Target, an HTH hxlR-type domain-containing protein from the Bacteroidota/Chlorobiota group: MNKYQLNGAIYYCPVDLTLSVIGGRWQGLVIWTLRNEAKRFNEIKRSLVTINDKMLSQTLKKLVGQEILNRKSYNSIPPKVEYSLSERGKELLPVFELMQNWGEENNVEHSSR

Starting design, a 63-residue minibinder: DDEDAFEDRMFEDLFPIVLNILGNGGGGADAQDDARFLASFARQIPEEFRRFLRRARRRLRQQ

In silico complex, binder last:
């Protein structure tokens, strides 16, 4: 039986490893929201609607620590801090495209005008 | 007006950095980099940074 390791944990199913990155309440949505451009904290928060500051901060910290996101701090005045997908994070986008397609096909609004 | 927009923008971008430092317990290399980033604004714009800190303390008490 093969072992797969990521972030100090061992997995026996690669899908389970992937879920450790994208499977939480907010992680996948944060990744998806950053698919086209870097965004500031409150821009991400507005895209997710119901997330609060603490939960978004924890989610971003986790994804930056996993090297799925980059955080760039600008020493401008006023200050500016942006989040973007890393190269590794961008490799997840085809997975999210399929998830997006399934969600679009499997909701109540899809069946009517 | 302009000062409110500046302070709101500053708070929006810096308060998450404060949260990140507190979440690490102040110990990681990322927390030290974040602390240096914040400290640069204490020197560059001391009155604005002092107001930022007061606002951040209020927000933290509301949690």

The site on the target combined a nonpolar stretch (Ile77, Pro78 and Pro79 in a loop, and Val81 in the adjoining strand) with a helical surface bearing Phe41, Asp53 and Ser57. It was also rich in basic residues, including Arg40, Arg46, Lys54, Lys61 and Arg71. The binder met it mainly through helices 1 and 2.

All structures and binding effects here came from computer models, not from measurements. Each trial altered the working design, meaning the best sequence up to that point, and was compared with it.

## Trial 1: Pro16Val + Asn20Ala

In binder helix 1, Pro16 rested against target Phe41, and Asn20 against target Lys61. Replacing both greatly reduced predicted binding. The variant could not be placed reliably on the target, and neither substitution could be blamed individually.

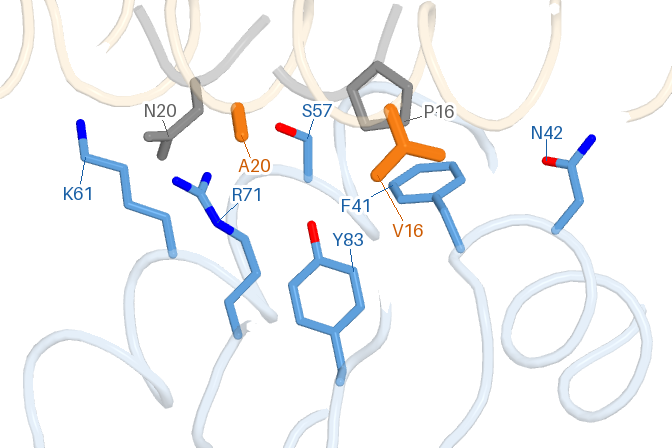
Pro16Val + Asn20Ala is overlaid on the working design's pose near target Phe41 and Lys61, with old side chains gray, new ones orange and target residues blue. In every panel, a dashed line is a polar contact in that particular model; a bond that most other predictions lack is treated as absent in the text.

## Trial 2: Glu12Phe

Glu12, in binder helix 1, formed a salt bridge with target Arg40 and touched target Asn42. Phenylalanine brought a large predicted loss. No dependable pose emerged, but a bulky nonpolar ring may have suited these polar neighbours poorly.

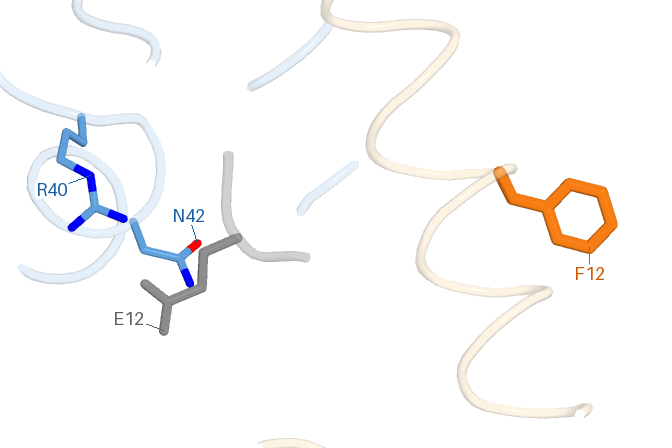
Glu12Phe is overlaid on the working design's pose beside target Arg40 and Asn42.

## Trial 3: Asp34Tyr

From helix 2, the binder's Asp34 made a salt bridge to target Arg71. The tyrosine variant was a far poorer predicted binder, with no trustworthy placement. Losing the charge pair, adding bulk, or both could have been responsible.

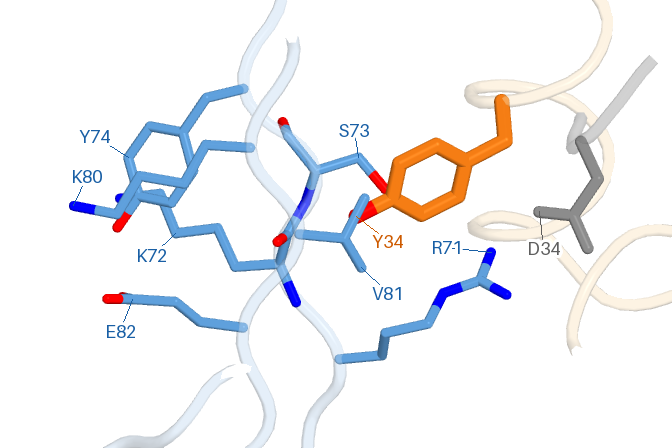
Asp34Tyr is superimposed on the working design's pose near target Arg71, Ser73 and Val81.

## Trial 4: Leu19Tyr

Leu19 of binder helix 1 lay against target Asp53 and Ser57. With tyrosine, predicted binding was essentially unchanged, and leucine was kept. The ring touched target Lys54 and Ser57. Elsewhere, binder Glu12 gained a hydrogen bond to target Asn42, while binder Ile17 lost contact with target Val81, so gains and losses may have cancelled.

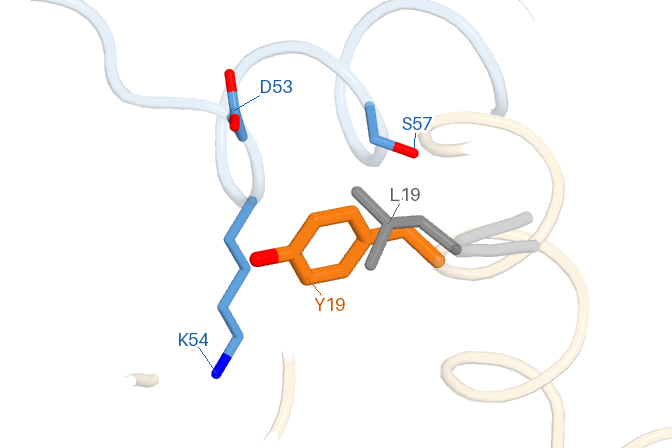
Leu19Tyr is shown with target Asp53, Lys54 and Ser57.

## Trial 5: Glu12Lys + Leu19Ser

This pair reversed the charge of binder Glu12, the partner of target Arg40, and shortened binder Leu19 beside target Asp53 and Ser57. The modelled interface deteriorated, leaving the new contacts uncertain. Repulsion between lysine and arginine was one plausible cause and lost packing another, but the trial did not separate them.

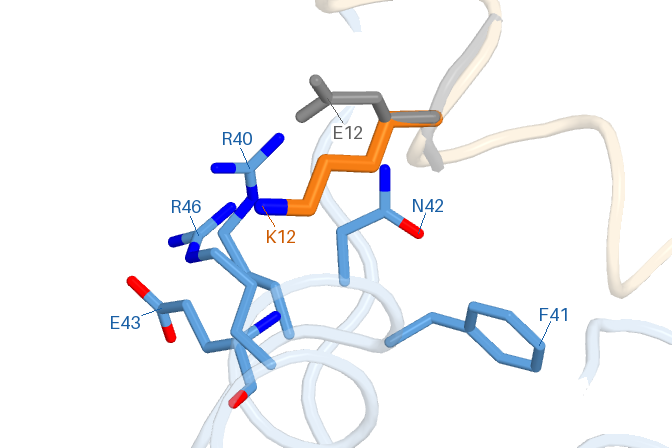
Glu12Lys is laid onto the working design's pose near target Arg40, Asn42 and Arg46.

## Trial 6: Asn20Trp + Gln44Ser

Binder Asn20 touched target Lys61, while Gln44 in binder helix 2 hydrogen-bonded to target Asn75 and met target Ile77. Together the substitutions were predicted to be strongly deleterious. Without a reliable structure, crowding by tryptophan could not be distinguished from the shorter reach of serine.

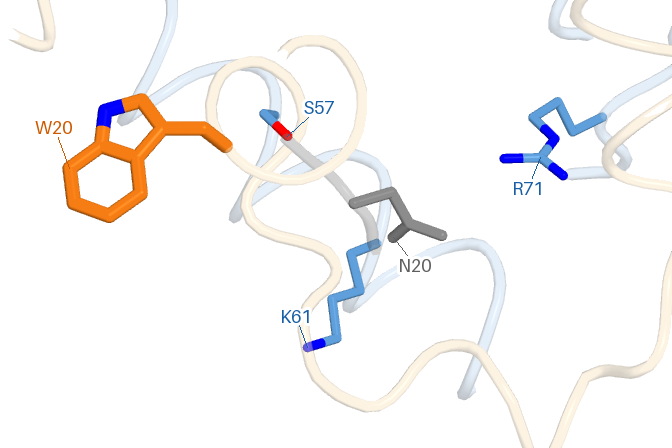
Asn20Trp is overlaid on the working design's pose near target Ser57, Lys61 and Arg71.

## Trial 7: Ile17Gln

Ile17, in binder helix 1, leaned on target Arg71 and Val81. Glutamine sharply reduced predicted binding, and the complex was poorly defined. A polar amide was probably a bad match for the valine, since burying it costs hydrogen bonds to water that a nonpolar partner cannot replace.

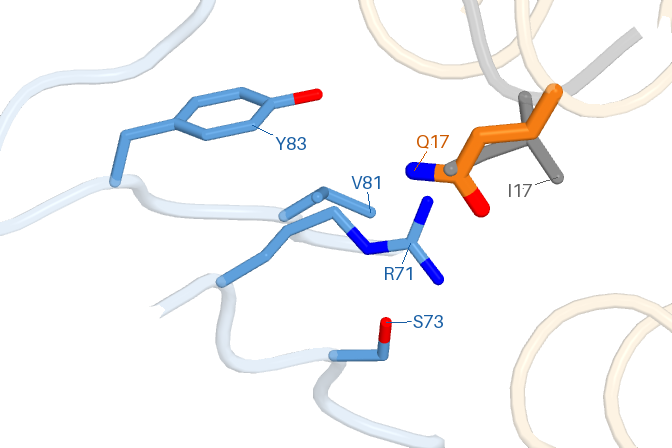
Ile17Gln is laid onto the working design's pose beside target Arg71 and Val81.

## Trial 8: Leu19Phe

Phenylalanine replaced binder Leu19, the neighbour of target Asp53 and Ser57. The result was a predicted loss, with no dependable contacts to explain it. Because tyrosine had been tolerated here, ring size alone seemed an unlikely cause.

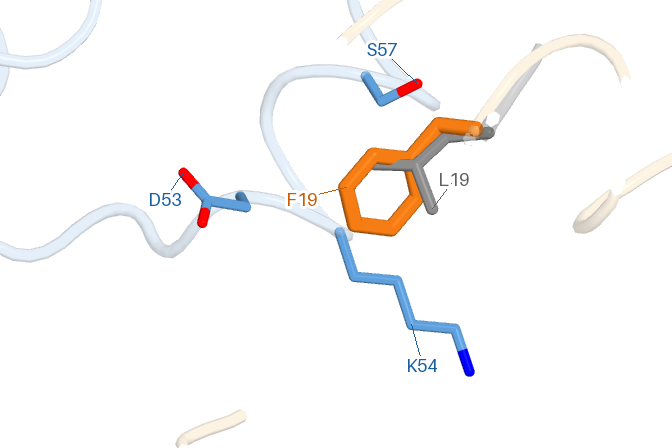
Leu19Phe appears beside target Asp53, Lys54 and Ser57.

## Trial 9: Met10Val

Met10, in binder helix 1, touched Pro79 in the target's loop. Valine improved predicted binding, and this variant replaced the starting sequence as the working design.

Val10 met both target Pro78 and Pro79, suggesting that a compact, branched side chain suited the proline rings. Binder Phe15 also gained contact with target Asp53, and binder Phe41 with target Ile77. Not every shift looked helpful: binder Ile17 left target Arg71, and binder Arg59 approached the like-charged target Lys45. The benefit may have reflected a broader resettling of the interface.

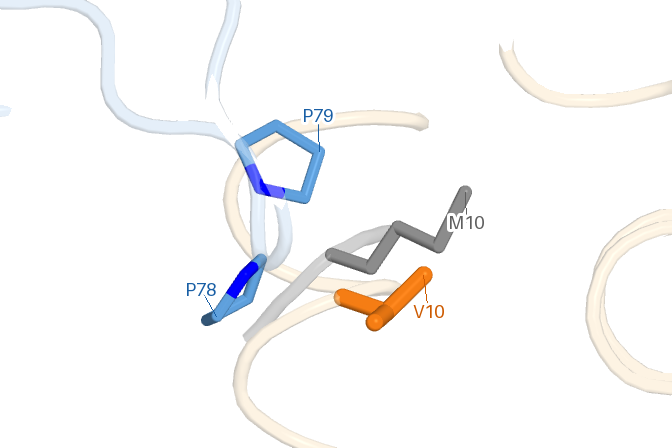
Met10Val is shown with target Pro78 and Pro79.

## Trial 10: Ile17Phe

Binder Ile17 now rested on target Val81. Exchanging it for phenylalanine produced a much poorer predicted binder, whose position was uncertain. Nonpolar character was apparently not sufficient here, and the rigid ring may have been too broad.

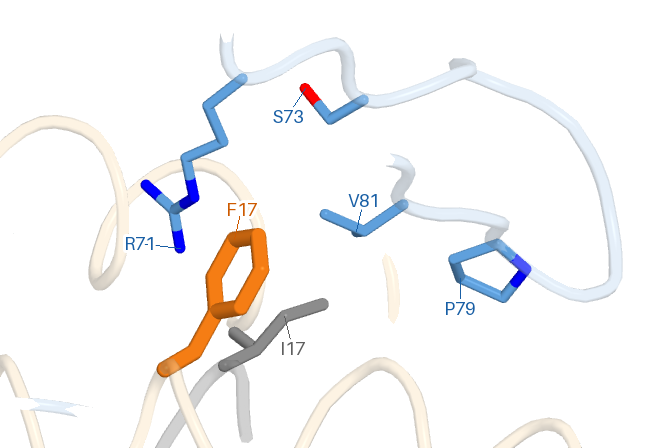
Ile17Phe appears among target Arg71, Pro79 and Val81.

## Trial 11: Phe15His + Ile17Asn

Two nonpolar residues of binder helix 1 became more polar: Phe15, against target Asp53, and Ile17, against target Val81. A large predicted loss followed, with no credible pose. This agreed with a need for nonpolar packing at position 17, although the histidine could also have contributed.

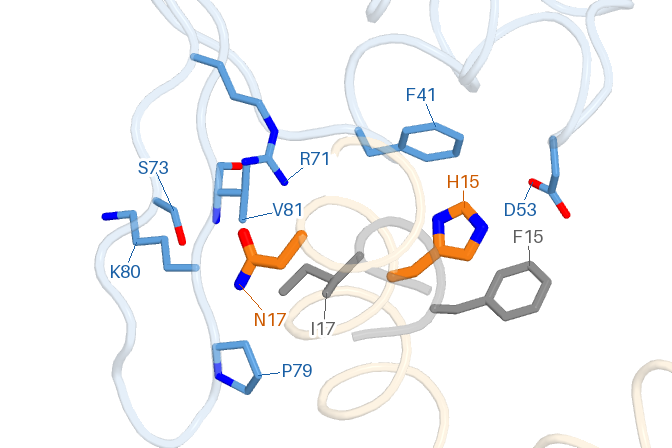
Phe15His + Ile17Asn is superimposed on the working design's pose near target Phe41, Asp53 and Val81.

## Trial 12: Arg9Phe

Arg9, in binder helix 1, lay against target Pro78. Phenylalanine was predicted to be highly deleterious. Aromatic rings often stack well on proline, and with no reliable model of this complex, the result went unexplained.

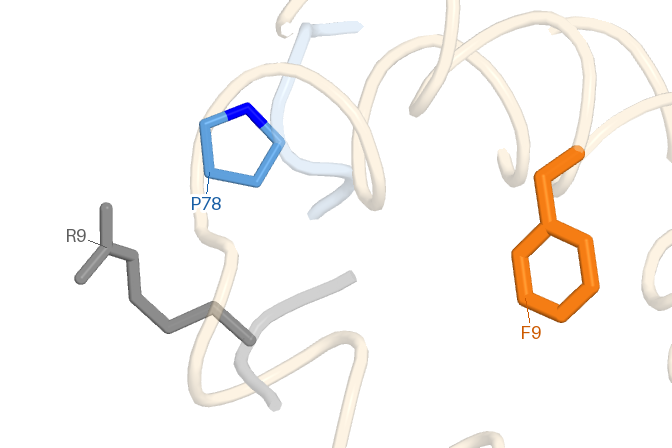
Arg9Phe is overlaid on the working design's pose beside target Pro78.

## Trial 13: Asp13Glu

Asp13, in binder helix 1, formed a salt bridge with target Arg40 and touched target Pro79 and Lys80. Lengthening it to glutamate was predicted to be about neutral, so aspartate stayed. Glu13 kept the bridge and the proline contact, although binder Glu12 lost its own bridge to target Arg40 and packing around target Pro79 shifted. The conserved charge probably made the extra length tolerable.

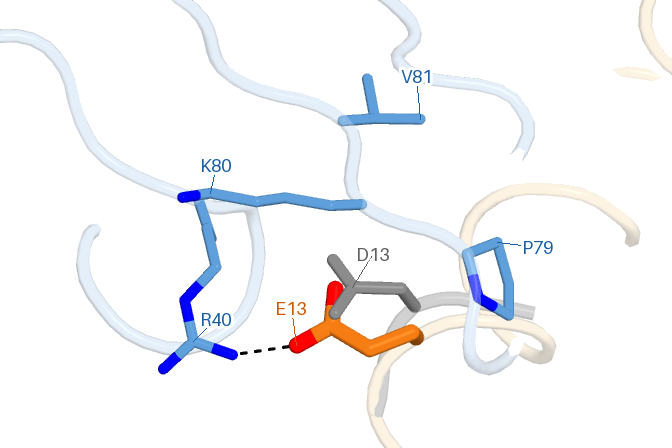
Asp13Glu is shown with target Arg40, Pro79 and Lys80.

## Trial 14: Gln44Trp

In the working design, Gln44 of helix 2 only grazed target Ile77. With tryptophan, the modelled interface deteriorated severely and the binder's placement became doubtful. The large ring may have lacked room, as a light contact does not guarantee an empty pocket.

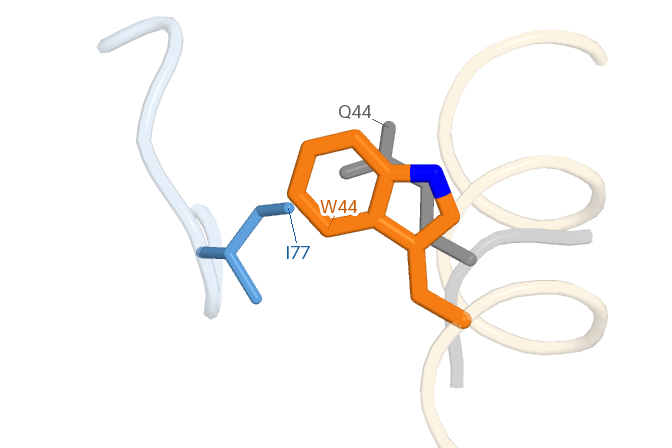
Gln44Trp appears next to target Ile77.

## Trial 15: Asn20Gln + Phe41Leu

Binder Asn20 hydrogen-bonded through its backbone to target Lys61, and the binder's Phe41, in helix 2, covered target Ile77 and Pro79. Predicted binding was greatly reduced by the pair. The new contacts could not be established. Leucine may have covered the loop less fully, but its effect was not isolated from that of glutamine.

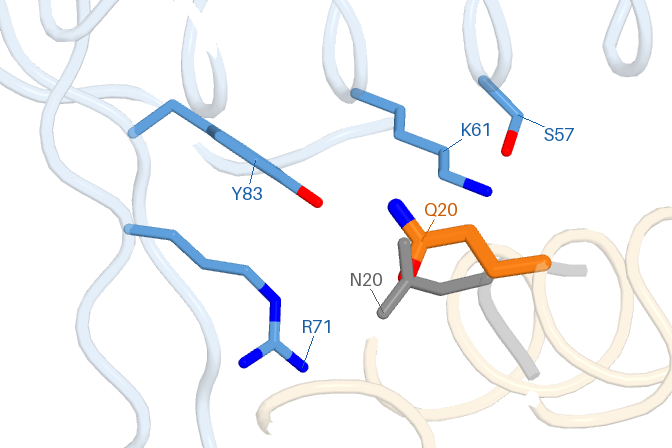
Asn20Gln is shown near target Ser57, Lys61 and Arg71.

## Trial 16: Gly23Leu + Phe37Leu

Gly23, in binder helix 1, made a backbone hydrogen bond to target Lys61. Phe37, in binder helix 2, touched target Asn75, Ser76 and Pro79. The variant with two leucines was a better predicted binder and became the working design.

Leu23 reached target Lys54, while Leu37 kept contact with target Asn75 and Pro79. Binder Asn24 gained a hydrogen bond to the backbone of target Ser57, and binder Ile17 met target Pro79, although binder Phe6 lost its loop contacts. Leucine supplies packing surface and favors a helix more than glycine does, which may have helped, but neither substitution could be credited alone.

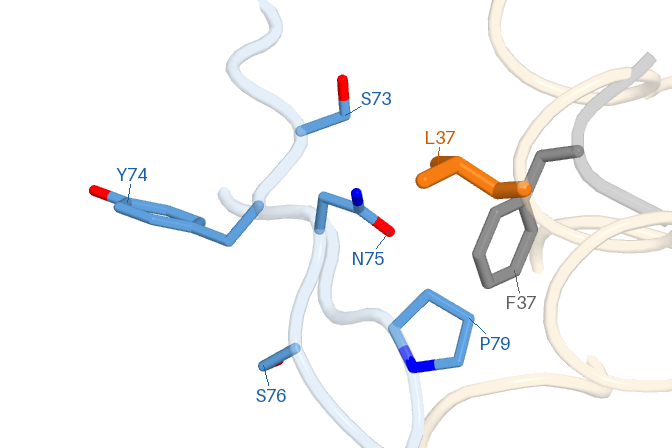
Phe37Leu appears beside target Asn75, Ser76 and Pro79.

## Trial 17: Asn24His + Asp34Thr

Asn24, in binder helix 1, hydrogen-bonded to the side chain and backbone of target Ser57 and touched target Lys61. Binder Asp34 still paired with target Arg71. Replacing both caused a large predicted loss and left no convincing pose. Disrupting either polar anchor could have accounted for it.

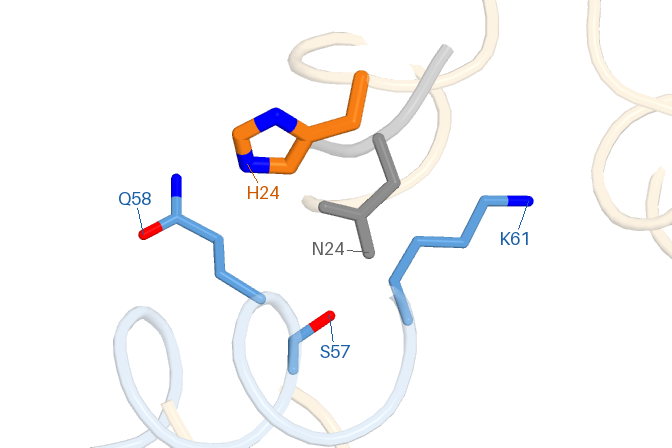
Asn24His is laid onto the working design's pose near target Ser57, Gln58 and Lys61.

## Trial 18: Glu12Ser

Serine replaced binder Glu12, then in a salt bridge with target Arg40. Predicted binding was about the same, and glutamate was retained. Ser12 hydrogen-bonded to target Asn42 instead. The bridge therefore seemed dispensable, suggesting that phenylalanine had earlier suffered from its bulk or lack of polarity.

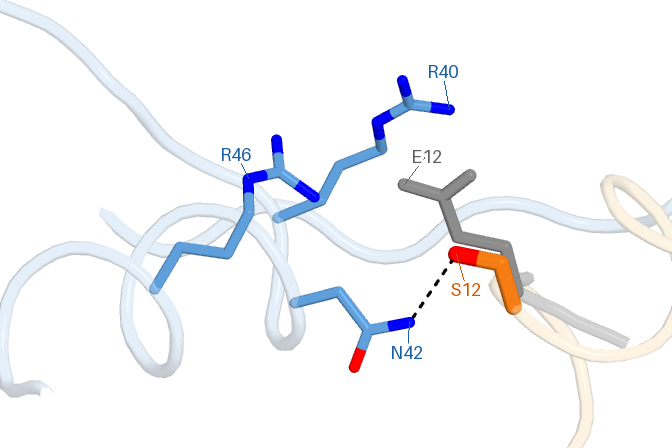
Glu12Ser is shown with target Arg40, Asn42 and Arg46.

## Trial 19: Ile17Met

Binder Ile17 now lay against target Pro79 and Val81. Methionine was predicted to be beneficial and was carried forward. It kept both contacts and added target Lys80. Binder Glu12 also gained a backbone hydrogen bond to target Asn42, and binder Asp30 met target Arg71. Being nonpolar yet flexible, methionine probably fitted a surface that suited neither amides nor a rigid ring.

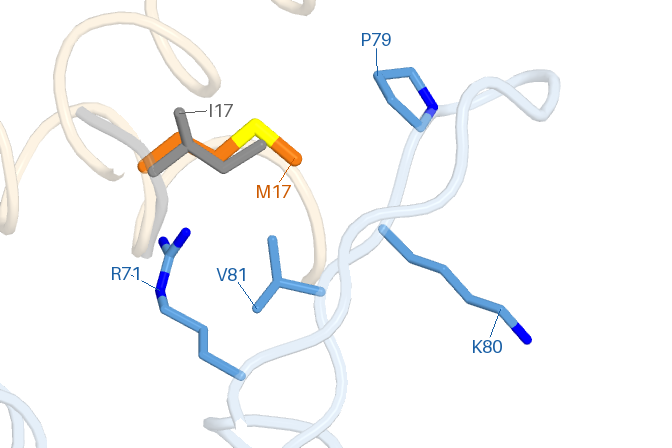
Ile17Met appears among target Pro79, Lys80 and Val81.

## The resulting design and the target's preferences

The best design overall carried Met10Val + Ile17Met + Gly23Leu + Phe37Leu. It was a far better predicted binder than the start, and its interface was modelled with confidence.

Final sequence: DDEDAFEDRVFEDLFPMVLNILLNGGGGADAQDDARLLASFARQIPEEFRRFLRRARRRLRQQ

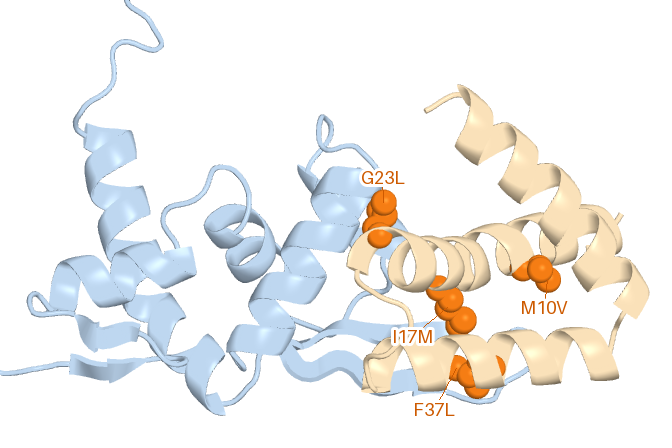
The whole final complex is shown with the target pale blue, the binder pale orange and the side chains that differ from the start as orange spheres.

The predictions favored nonpolar side chains of suitable shape over the target's stretch from Ile77 to Val81, supplied by binder Val10, Leu14, Met17, Leu37 and Phe41. The clearest preferences were for compact valine at position 10 and flexible methionine at 17. On the target's helical surface, binder Pro16, Leu19 and Leu23 provided packing, although the leucines at 23 and 37 were supported only as a pair.

Around this packing, the predictions favored acids facing the target's arginines: aspartate or glutamate at binder position 13 for Arg40, and aspartate at 34 for Arg71. Binder position 12 accepted glutamate, which ended up paired with target Arg46, or a small polar serine. Binder Asn24 supplied hydrogen bonds to target Ser57, and binder Arg59 a salt bridge to target Asp53, though neither was tested alone.

The predictions argued against aromatic replacements at binder positions 9, 12, 17, 34 and 44, phenylalanine at 19, and polar amides at 17. They also counselled caution at binder Asn20, since every pair that altered it brought a large predicted loss.